Side-chain recognition between a minibinder and aspartyl-tRNA amidotransferase

The surface that the binder covers on aspartyl-tRNA amidotransferase is largely helical, with small contributions from loops. It mixes methionines and other nonpolar residues with polar and charged ones, including several lysines. The binder is a 65-residue miniprotein of two helices joined by a loop.

Target sequence, which may be one domain of the protein: MALKEQIYKDMVDAMKAKDTFRKNILSMVRSSILQVEKDTGKVLDDDGVIDVISREIKQRKEVLPEYEKGGRQDLVDKANREIEIMLEYMPQQLSDDEIDEIVRGVIDEIGASNKNDIGKVMSKVMPLVKGKADGNKVKTIVSQHLQ

Starting binder sequence: HIPSEEERRELRAQINVLDDILDIAKAIIQEYLAQNSEEQDEQILRLEALQETVIDMINELEARM

This is the structural model for those sequences.
Amino acid sequence: MALKEQIYKDMVDAMKAKDTFRKNILSMVRSSILQVEKDTGKVLDDDGVIDVISREIKQRKEVLPEYEKGGRQDLVDKANREIEIMLEYMPQQLSDDEIDEIVRGVIDEIGASNKNDIGKVMSKVMPLVKGKADGNKVKTIVSQHLQ
Amino acid sequence: HIPSEEERRELRAQINVLDDILDIAKAIIQEYLAQNSEEQDEQILRLEALQETVIDMINELEARM
């Protein structure tokens, strides 16, 4: 089943189960997908859907520090729960060890040795981990190797 | 077939109306979701089906330009 169709089915199931929180998140994801399809004139495949969901997850992660600083644990909990639901549709996420192995392999392949090579390493690593790892975490791991 | 300038102008006008329909449907869906209830679930499904149909219509019109 295509990822778009699975998301639609799960949203309808959430409506039937009266799971309003899950319904709201899945409807928001569908609205974001349709917006991209309108803007690009293209019907999104699974990779395009994954890109949309990844952006929605990133946006929520970016506001968490603000909510924490403001003492808004309710908003932190809400954002984390939204992220958990959206991660259900992402490819299996790589562990830190798995990311490290990929990063080491790329560093060895291109002969990277210092901080000036971070951009080259990132350009090679990011396609390999697309949708499976947080870009900031990957950058942190790459930087640790090139210090 | 290469569309005339008049035909292209008419296609753009039709696409603009369809774009407005998409924006209205999106706004209504957002309003219903903000209610945080199940009262409008059937209407949400109908509006989403409308959006999908309208997007298909826009794509068909754009292909003629």
């Amino acid at each position: 089943m295509a990822l778009k169709e699975q998301i639609y089915k799960d949203m309808v199931d959430a409506m039937k189960a009266k799971d309003t929180f899950r319904k709201n998140i899945l409807s928001m994801v569908r609205s974001s997908i349709l917006q991209v399809e309108k803007d690009t004139g293209k019907v999104l495949d699974d990779d395009g859907v994954i890109d949309v969901i990844s952006r929605e997850i990133k946006q929520r992660k970016e506001v968490l520090p603000e909510y924490e600083k403001g003492g808004r644990q309710d908003l932190v909990d809400k954002a984390n729960r939204e992220i958990e639901i959206m991660l259900e549709y992402m490819p299996q996420q790589l562990s830190d060890d798995e990311i490290d192995e990929i990063v080491r392999g790329v560093i060895d392949e291109i002969g990277a040795s210092n901080k000036n090579d971070i951009g080259k390493v990132m350009s090679k690593v990011m396609p390999l981990v697309k949708g499976k790892a947080d870009g900031n975490k990957v950058k942190t791991i790459v930087s640790q190797h090139l210090q | 077939h290469i569309p005339s300038e008049e035909e292209r102008r008419e296609l753009r006008a039709q696409i603009n109306v369809l774009d407005d329909i998409l924006d209205i449907a999106k706004a209504i869906i957002q309003e219903y979701l903000a209610q945080n209830s199940e009262e409008q679930d059937e209407q949400i499904l109908r509006l989403e089906a409308l959006q999908e149909t309208v997007i298909d219509m826009i794509n068909e019109l754009e292909a003629r330009m």

All structures and binding outcomes here are computed predictions, not measurements. Each design is made from, and compared with, the best one so far, called the parent sequence. The first parent is the starting binder, which the model cannot place on the target with confidence.

1. For the Asp41Leu variant, we would expect binding to be weaker than that of the parent sequence. The replacement exchanges a carboxylate in the binder's second helix for a branched hydrocarbon. Neither molecule has a reliable position on the target, so no contacts explain the decline. Asp41 stays.

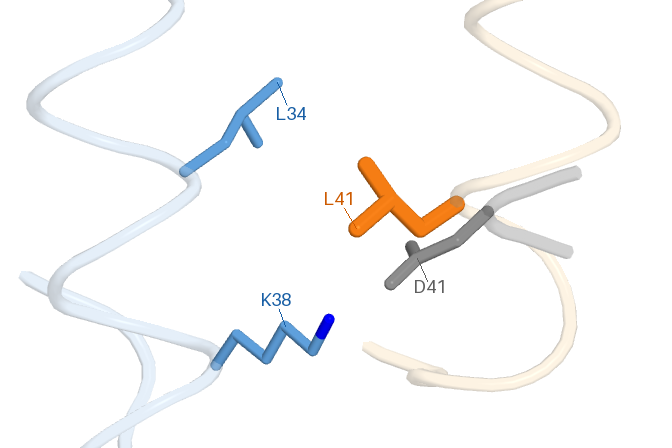
Asp41Leu near target Leu34 and Lys38, with the old binder laid onto the new pose, the old side chain gray, the new one orange and the target's residues blue. These views use one predicted model apiece and draw its polar contacts as dashes; the text follows the consensus of the predictions, so the two can differ.

2. The model's prediction for Asp19Tyr is impaired binding to the target. Here an acidic residue in the binder's first helix gives way to a large aromatic one. The placement remains uncertain, which leaves the structural cause unknown, and the starting binder remains the parent.

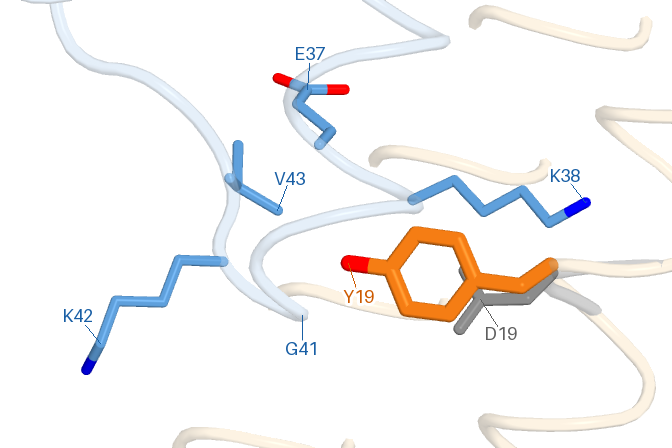
Asp19Tyr, with the old binder laid onto the new pose, beside target Glu37, Lys38, Gly41, Lys42 and Val43.

3. The binder with Asn36Gly + Glu38Asn + Glu48Phe is predicted to outbind the parent sequence by a wide margin. A well-defined complex now appears. In the binder's loop, Gly36 grazes target Thr20 and Asn38 forms a hydrogen bond to it. In the second helix, Phe48 lies against target Met11, Ser27, Arg30, Ser31 and Leu34. A phenyl ring plausibly suits this patch because it can cover methionine, leucine and the aliphatic part of arginine without burying a charge. The replacements arrive together, so the gain cannot be assigned to any one, and all three are carried forward.

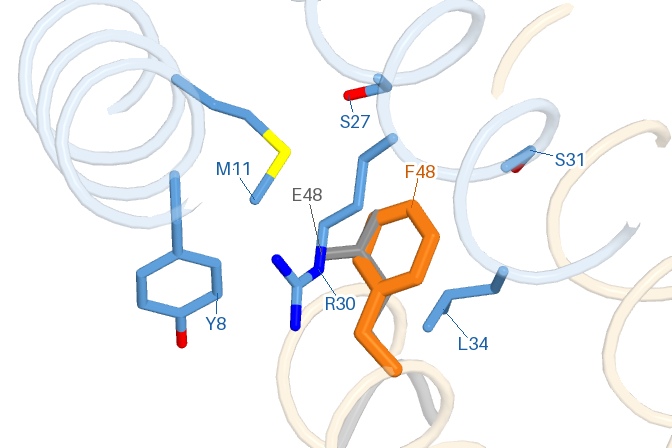
Glu48Phe among target Tyr8, Met11, Ser27, Arg30, Ser31 and Leu34.

4. In mutant Phe48Tyr, predicted binding to the target is greatly diminished. The only addition is a hydroxyl at the tip of the ring that rests among target Met11, Leu34 and their neighbours, yet the model no longer settles on a complex. The site probably lacks either room for that group or a partner to compensate for the water it must shed. Phe48 is kept.

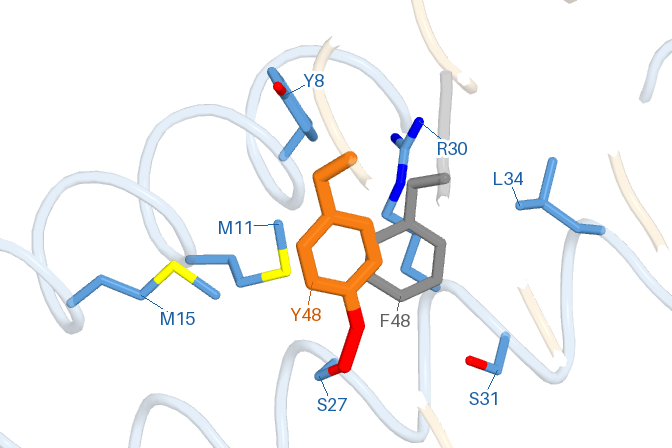
Phe48Tyr with target Tyr8, Met11, Met15, Ser27, Arg30, Ser31 and Leu34.

5. Versus the parent sequence, Leu33Tyr is expected to bind far worse. Binder Leu33, late in the first helix, sits against target Asn24 and Ser27, whereas the tyrosine variant cannot be positioned reliably. A long, rigid ring may be too large for this close approach between helices. The parent retains leucine.

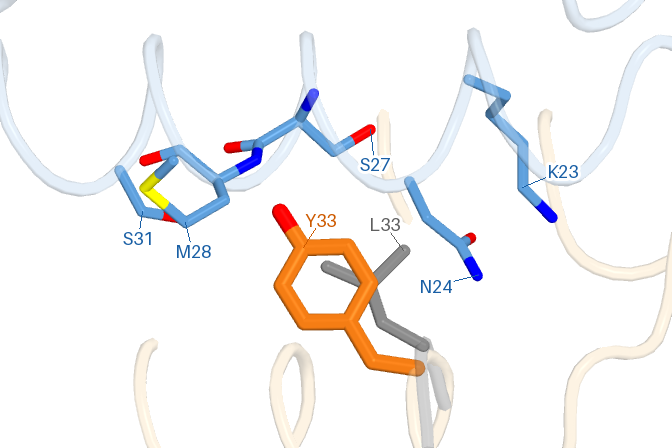
Leu33Tyr laid onto the earlier design's pose, near target Lys23, Asn24, Ser27, Met28 and Ser31.

6. For the Leu22Asp + Asn38Glu + Ile44Trp variant, we would expect much weaker binding than for the parent sequence. In the parent, binder Leu22 touches target Lys38, binder Asn38 hydrogen-bonds to target Thr20, and binder Ile44 meets target Met15. The variant has no dependable binding mode. Lost nonpolar surface at position 22, renewed charge in the loop and crowding at position 44 could each contribute, but their effects cannot be separated. None is adopted.

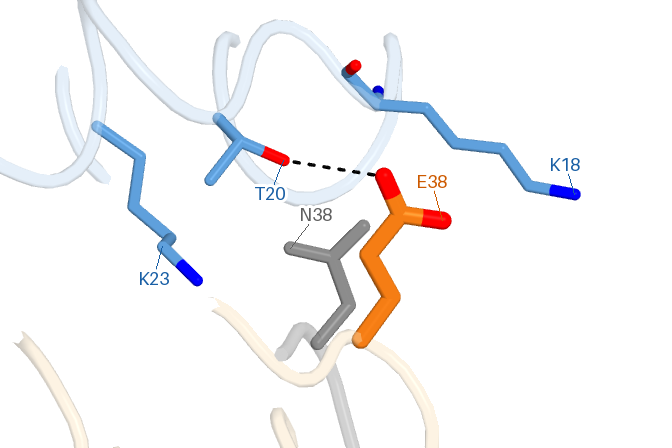
Asn38Glu beside target Lys18, Thr20 and Lys23.

7. The computed result for Ile55Glu is severely impaired binding. Ile55, in the binder's second helix, makes a hydrophobic contact with target Leu34, and with glutamate there the complex becomes ill-defined. The likely cost is that of pressing a strongly hydrated carboxylate against a leucine, which offers neither a countercharge nor a hydrogen bond. Ile55 stays.

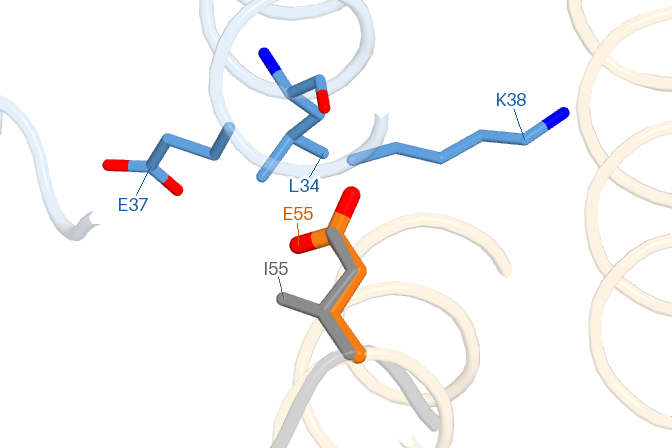
Ile55Glu superimposed on the earlier design's pose, with target Leu34, Glu37 and Lys38.

8. The binder with Asp41Gly falls far short of the parent sequence in predicted binding. In this parent, Asp41 rests against target Met15 and Lys23 and forms a salt bridge with the lysine. Glycine has no side chain to do either, and the variant's placement is uncertain. Its flexibility may also loosen the beginning of the second helix. Aspartate is retained.

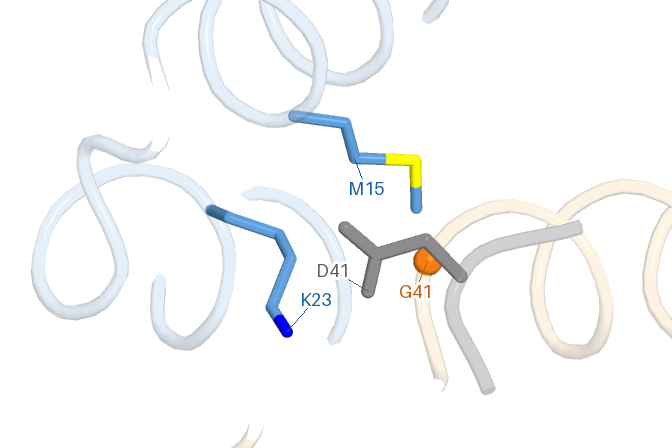
Asp41Gly laid onto the earlier design's pose, next to target Met15 and Lys23.

9. Versus the parent sequence, Glu62Arg binds better in the model. Glu62, near the end of the binder's second helix, has no persistent contact with the target, whereas arginine donates a hydrogen bond to the backbone of target Lys38. Its reach and its guanidinium group probably account for the gain, since a carboxylate cannot donate to a backbone carbonyl. The hydrogen bond from binder Asn38 to target Thr20 disappears, which suggests that it is dispensable. This design becomes the parent.

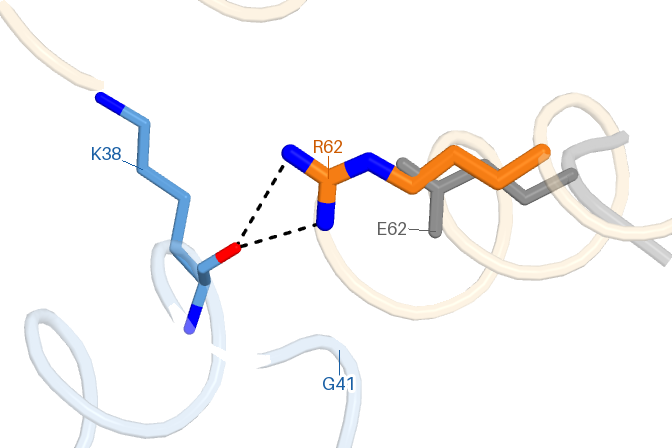
Glu62Arg with target Lys38 and Gly41.

10. In mutant Asn59Thr, predicted target binding is essentially preserved. Asn59 of the binder's second helix lies against Gly41 in a target loop, which threonine only brushes. Meanwhile, binder Ile55 gains contact with target Glu37. These small shifts may cancel, or neither may matter much. The parent sequence is unchanged.

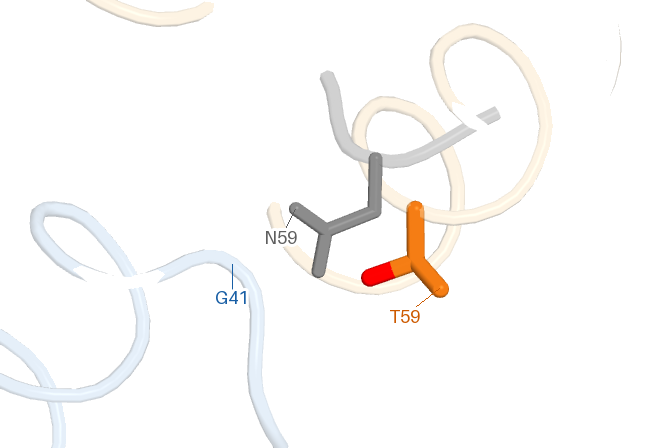
Asn59Thr beside target Gly41.

11. For the Phe48Ala variant, we would expect binding far weaker than that of the parent sequence. A methyl group cannot span the target patch that the ring covers, from Met11 across to Leu34, and the model loses confidence in the binder's position. Because alanine is very comfortable in a helix, missing interfacial packing is a likelier cause than damage to the fold. Phe48 remains.

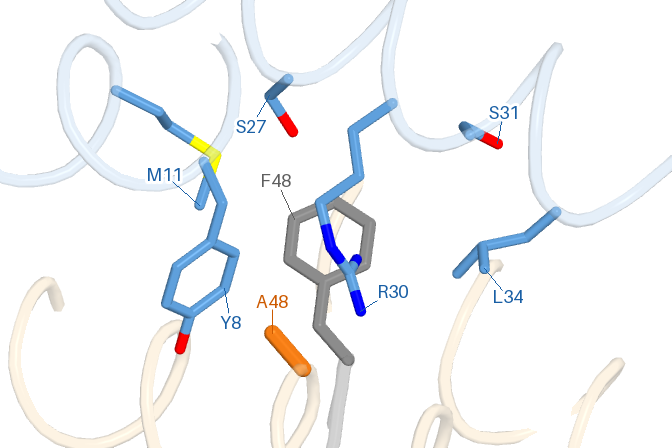
Phe48Ala facing target Tyr8, Met11, Ser27, Arg30, Ser31 and Leu34.

12. The model's output for Phe48Ser is greatly impaired binding to the target. Serine forms a hydrogen bond to target Arg30 but gives up the ring's broad packing, and a salt bridge between binder Asp23 and target Lys38 is also lost. A polar contact seems a poor substitute for buried nonpolar surface. Together with the tyrosine and alanine variants, this points to a site that needs bulk without a polar tip. The replacement is not kept.

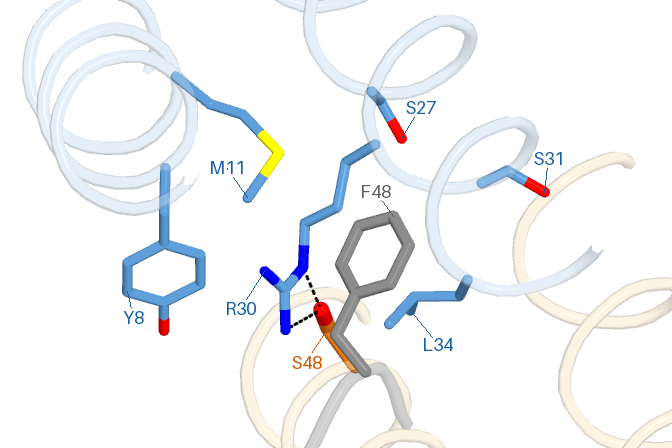
Phe48Ser with target Tyr8, Met11, Ser27, Arg30, Ser31 and Leu34.

13. The binder with Leu33Asn roughly matches the parent sequence in predicted binding. Like leucine, asparagine lies against target Asn24. It adds hydrogen bonds to target Lys23 and Ser27 and a backbone hydrogen bond to Asn24, while binder Ser37 loses its backbone hydrogen bond to Lys23. The new bonds probably do little more than repay that loss and the cost of desolvation. Asparagine is close to leucine in size and tyrosine is much larger, so fit appears to matter more than polarity here. The parent keeps Leu33.

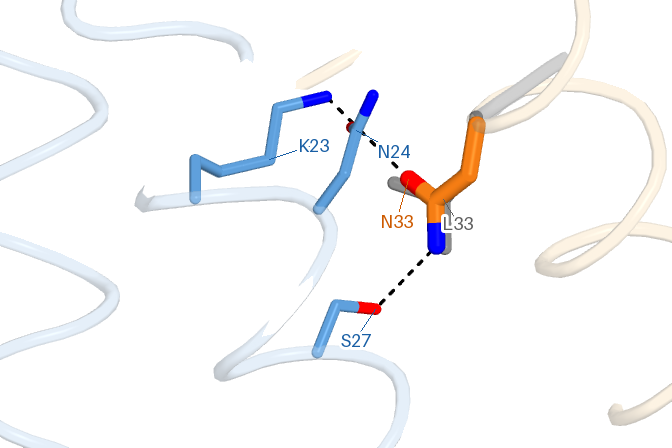
Leu33Asn beside target Lys23, Asn24 and Ser27.

14. In mutant Leu22Phe, modelled binding to the target is enhanced. Leu22, in the binder's first helix, reaches only target Lys38, whereas phenylalanine also covers target Leu34 and Gln35. Elsewhere, binder Ile58 comes against Lys38 and binder Leu33 gains a backbone hydrogen bond to target Asn24, although the salt bridge from binder Asp23 to Lys38 is lost. The wider packing plausibly outweighs that ion pair, since salt bridges exposed to water often contribute little. Phe22 is carried forward.

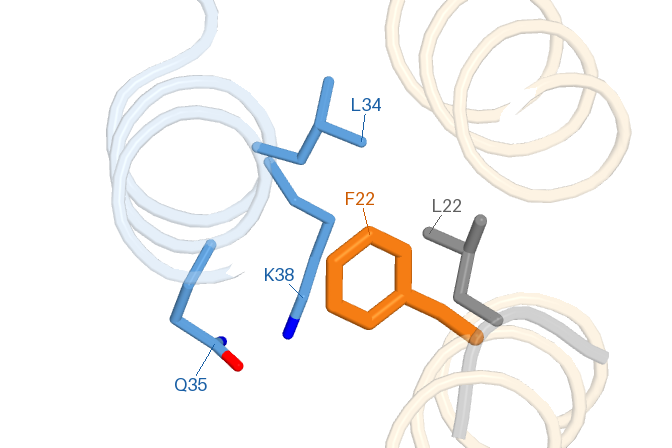
Leu22Phe with target Leu34, Gln35 and Lys38.

15. Versus the parent sequence, Phe22Asn + Leu45His + Arg62Tyr is predicted to bind far worse. Binder Asn22 still touches target Lys38 but no longer covers Leu34 or Gln35. In the second helix, His45 keeps leucine's contact with target Tyr8 and adds a hydrogen bond to it, but loses target Met15. Binder Tyr62 finds no lasting partner in place of the Lys38 backbone. Binder Asn59 gains contact with target Gly41, while binder Leu33 loses its backbone bond to target Asn24. The decline may reflect thinner contacts at several sites, with no single replacement shown to be responsible, and the parent stands.

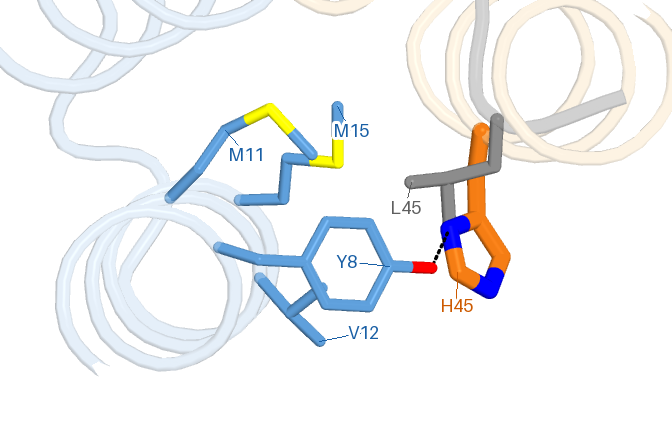
Leu45His near target Tyr8, Met11, Val12 and Met15.

16. For the Ser4Asp + Asp41Asn + Thr53Arg variant, we would expect binding about on par with that of the parent sequence. Binder positions 4, in the N-terminal loop, and 53, in the second helix, make no sustained target contact before or after. Asn41 stays against target Met15 and replaces the salt bridge to target Lys23 with a hydrogen bond, and binder Asn38 gains contact with target Lys18. A neutral polar group may therefore suffice at position 41, although the accompanying replacements could mask a cost. The parent is retained.

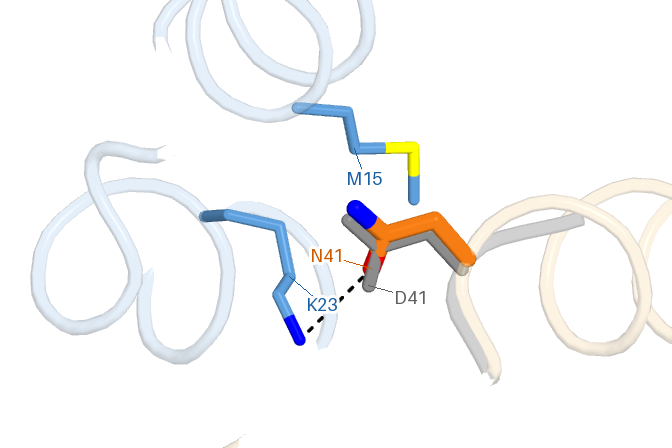
Asp41Asn beside target Met15 and Lys23.

Design 14 ranks highest in the series. It differs from the start by Leu22Phe + Asn36Gly + Glu38Asn + Glu48Phe + Glu62Arg, has a confidently modelled interface, and is predicted to bind far better than the starting binder.

Its sequence is: HIPSEEERRELRAQINVLDDIFDIAKAIIQEYLAQGSNEQDEQILRLFALQETVIDMINELRARM

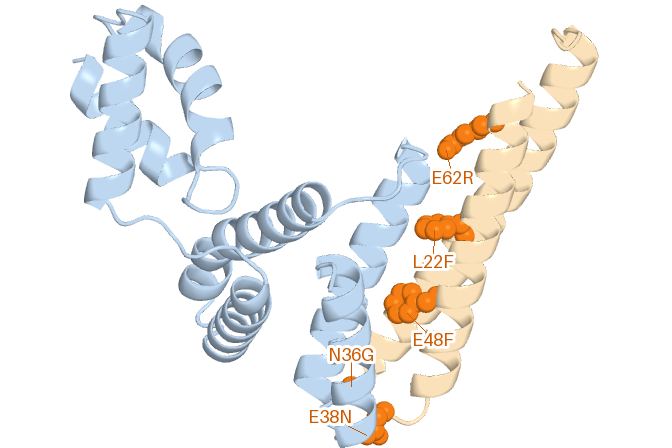
The whole final complex, with the target pale blue, the binder pale orange and the side chains that differ from the start as orange spheres.

The predictions favor a binder that presents a nonpolar ridge along its second helix, centred on Phe48 against target Met11, Ser27, Arg30, Ser31 and Leu34. Tyrosine, alanine and serine all fare much worse there. To one side, binder Ile44 and Leu45 cover target Met15, with Leu45 also reaching Tyr8, although neither binder position is varied alone. To the other, target Leu34 and Lys38 are best served by a hydrophobic Ile55 and, from the first helix, an aromatic Phe22.

Around this core, the predictions favor arginine at binder position 62 to reach the backbone of target Lys38, aspartate or possibly asparagine at 41 to engage target Lys23, and a medium-sized leucine or asparagine at 33. The final model also pairs binder Asp19 with target Lys38, binder Lys26 with target Gln35 and binder Glu52 with target Arg30, although the worth of each in this complex is untested. The choices to avoid are a small or hydroxyl-bearing residue at binder position 48, a ring as large as tyrosine at 33, a carboxylate at 55 and glycine at 41. More generally, the predictions do not reward a hydrogen bond gained at the expense of well-fitted nonpolar packing.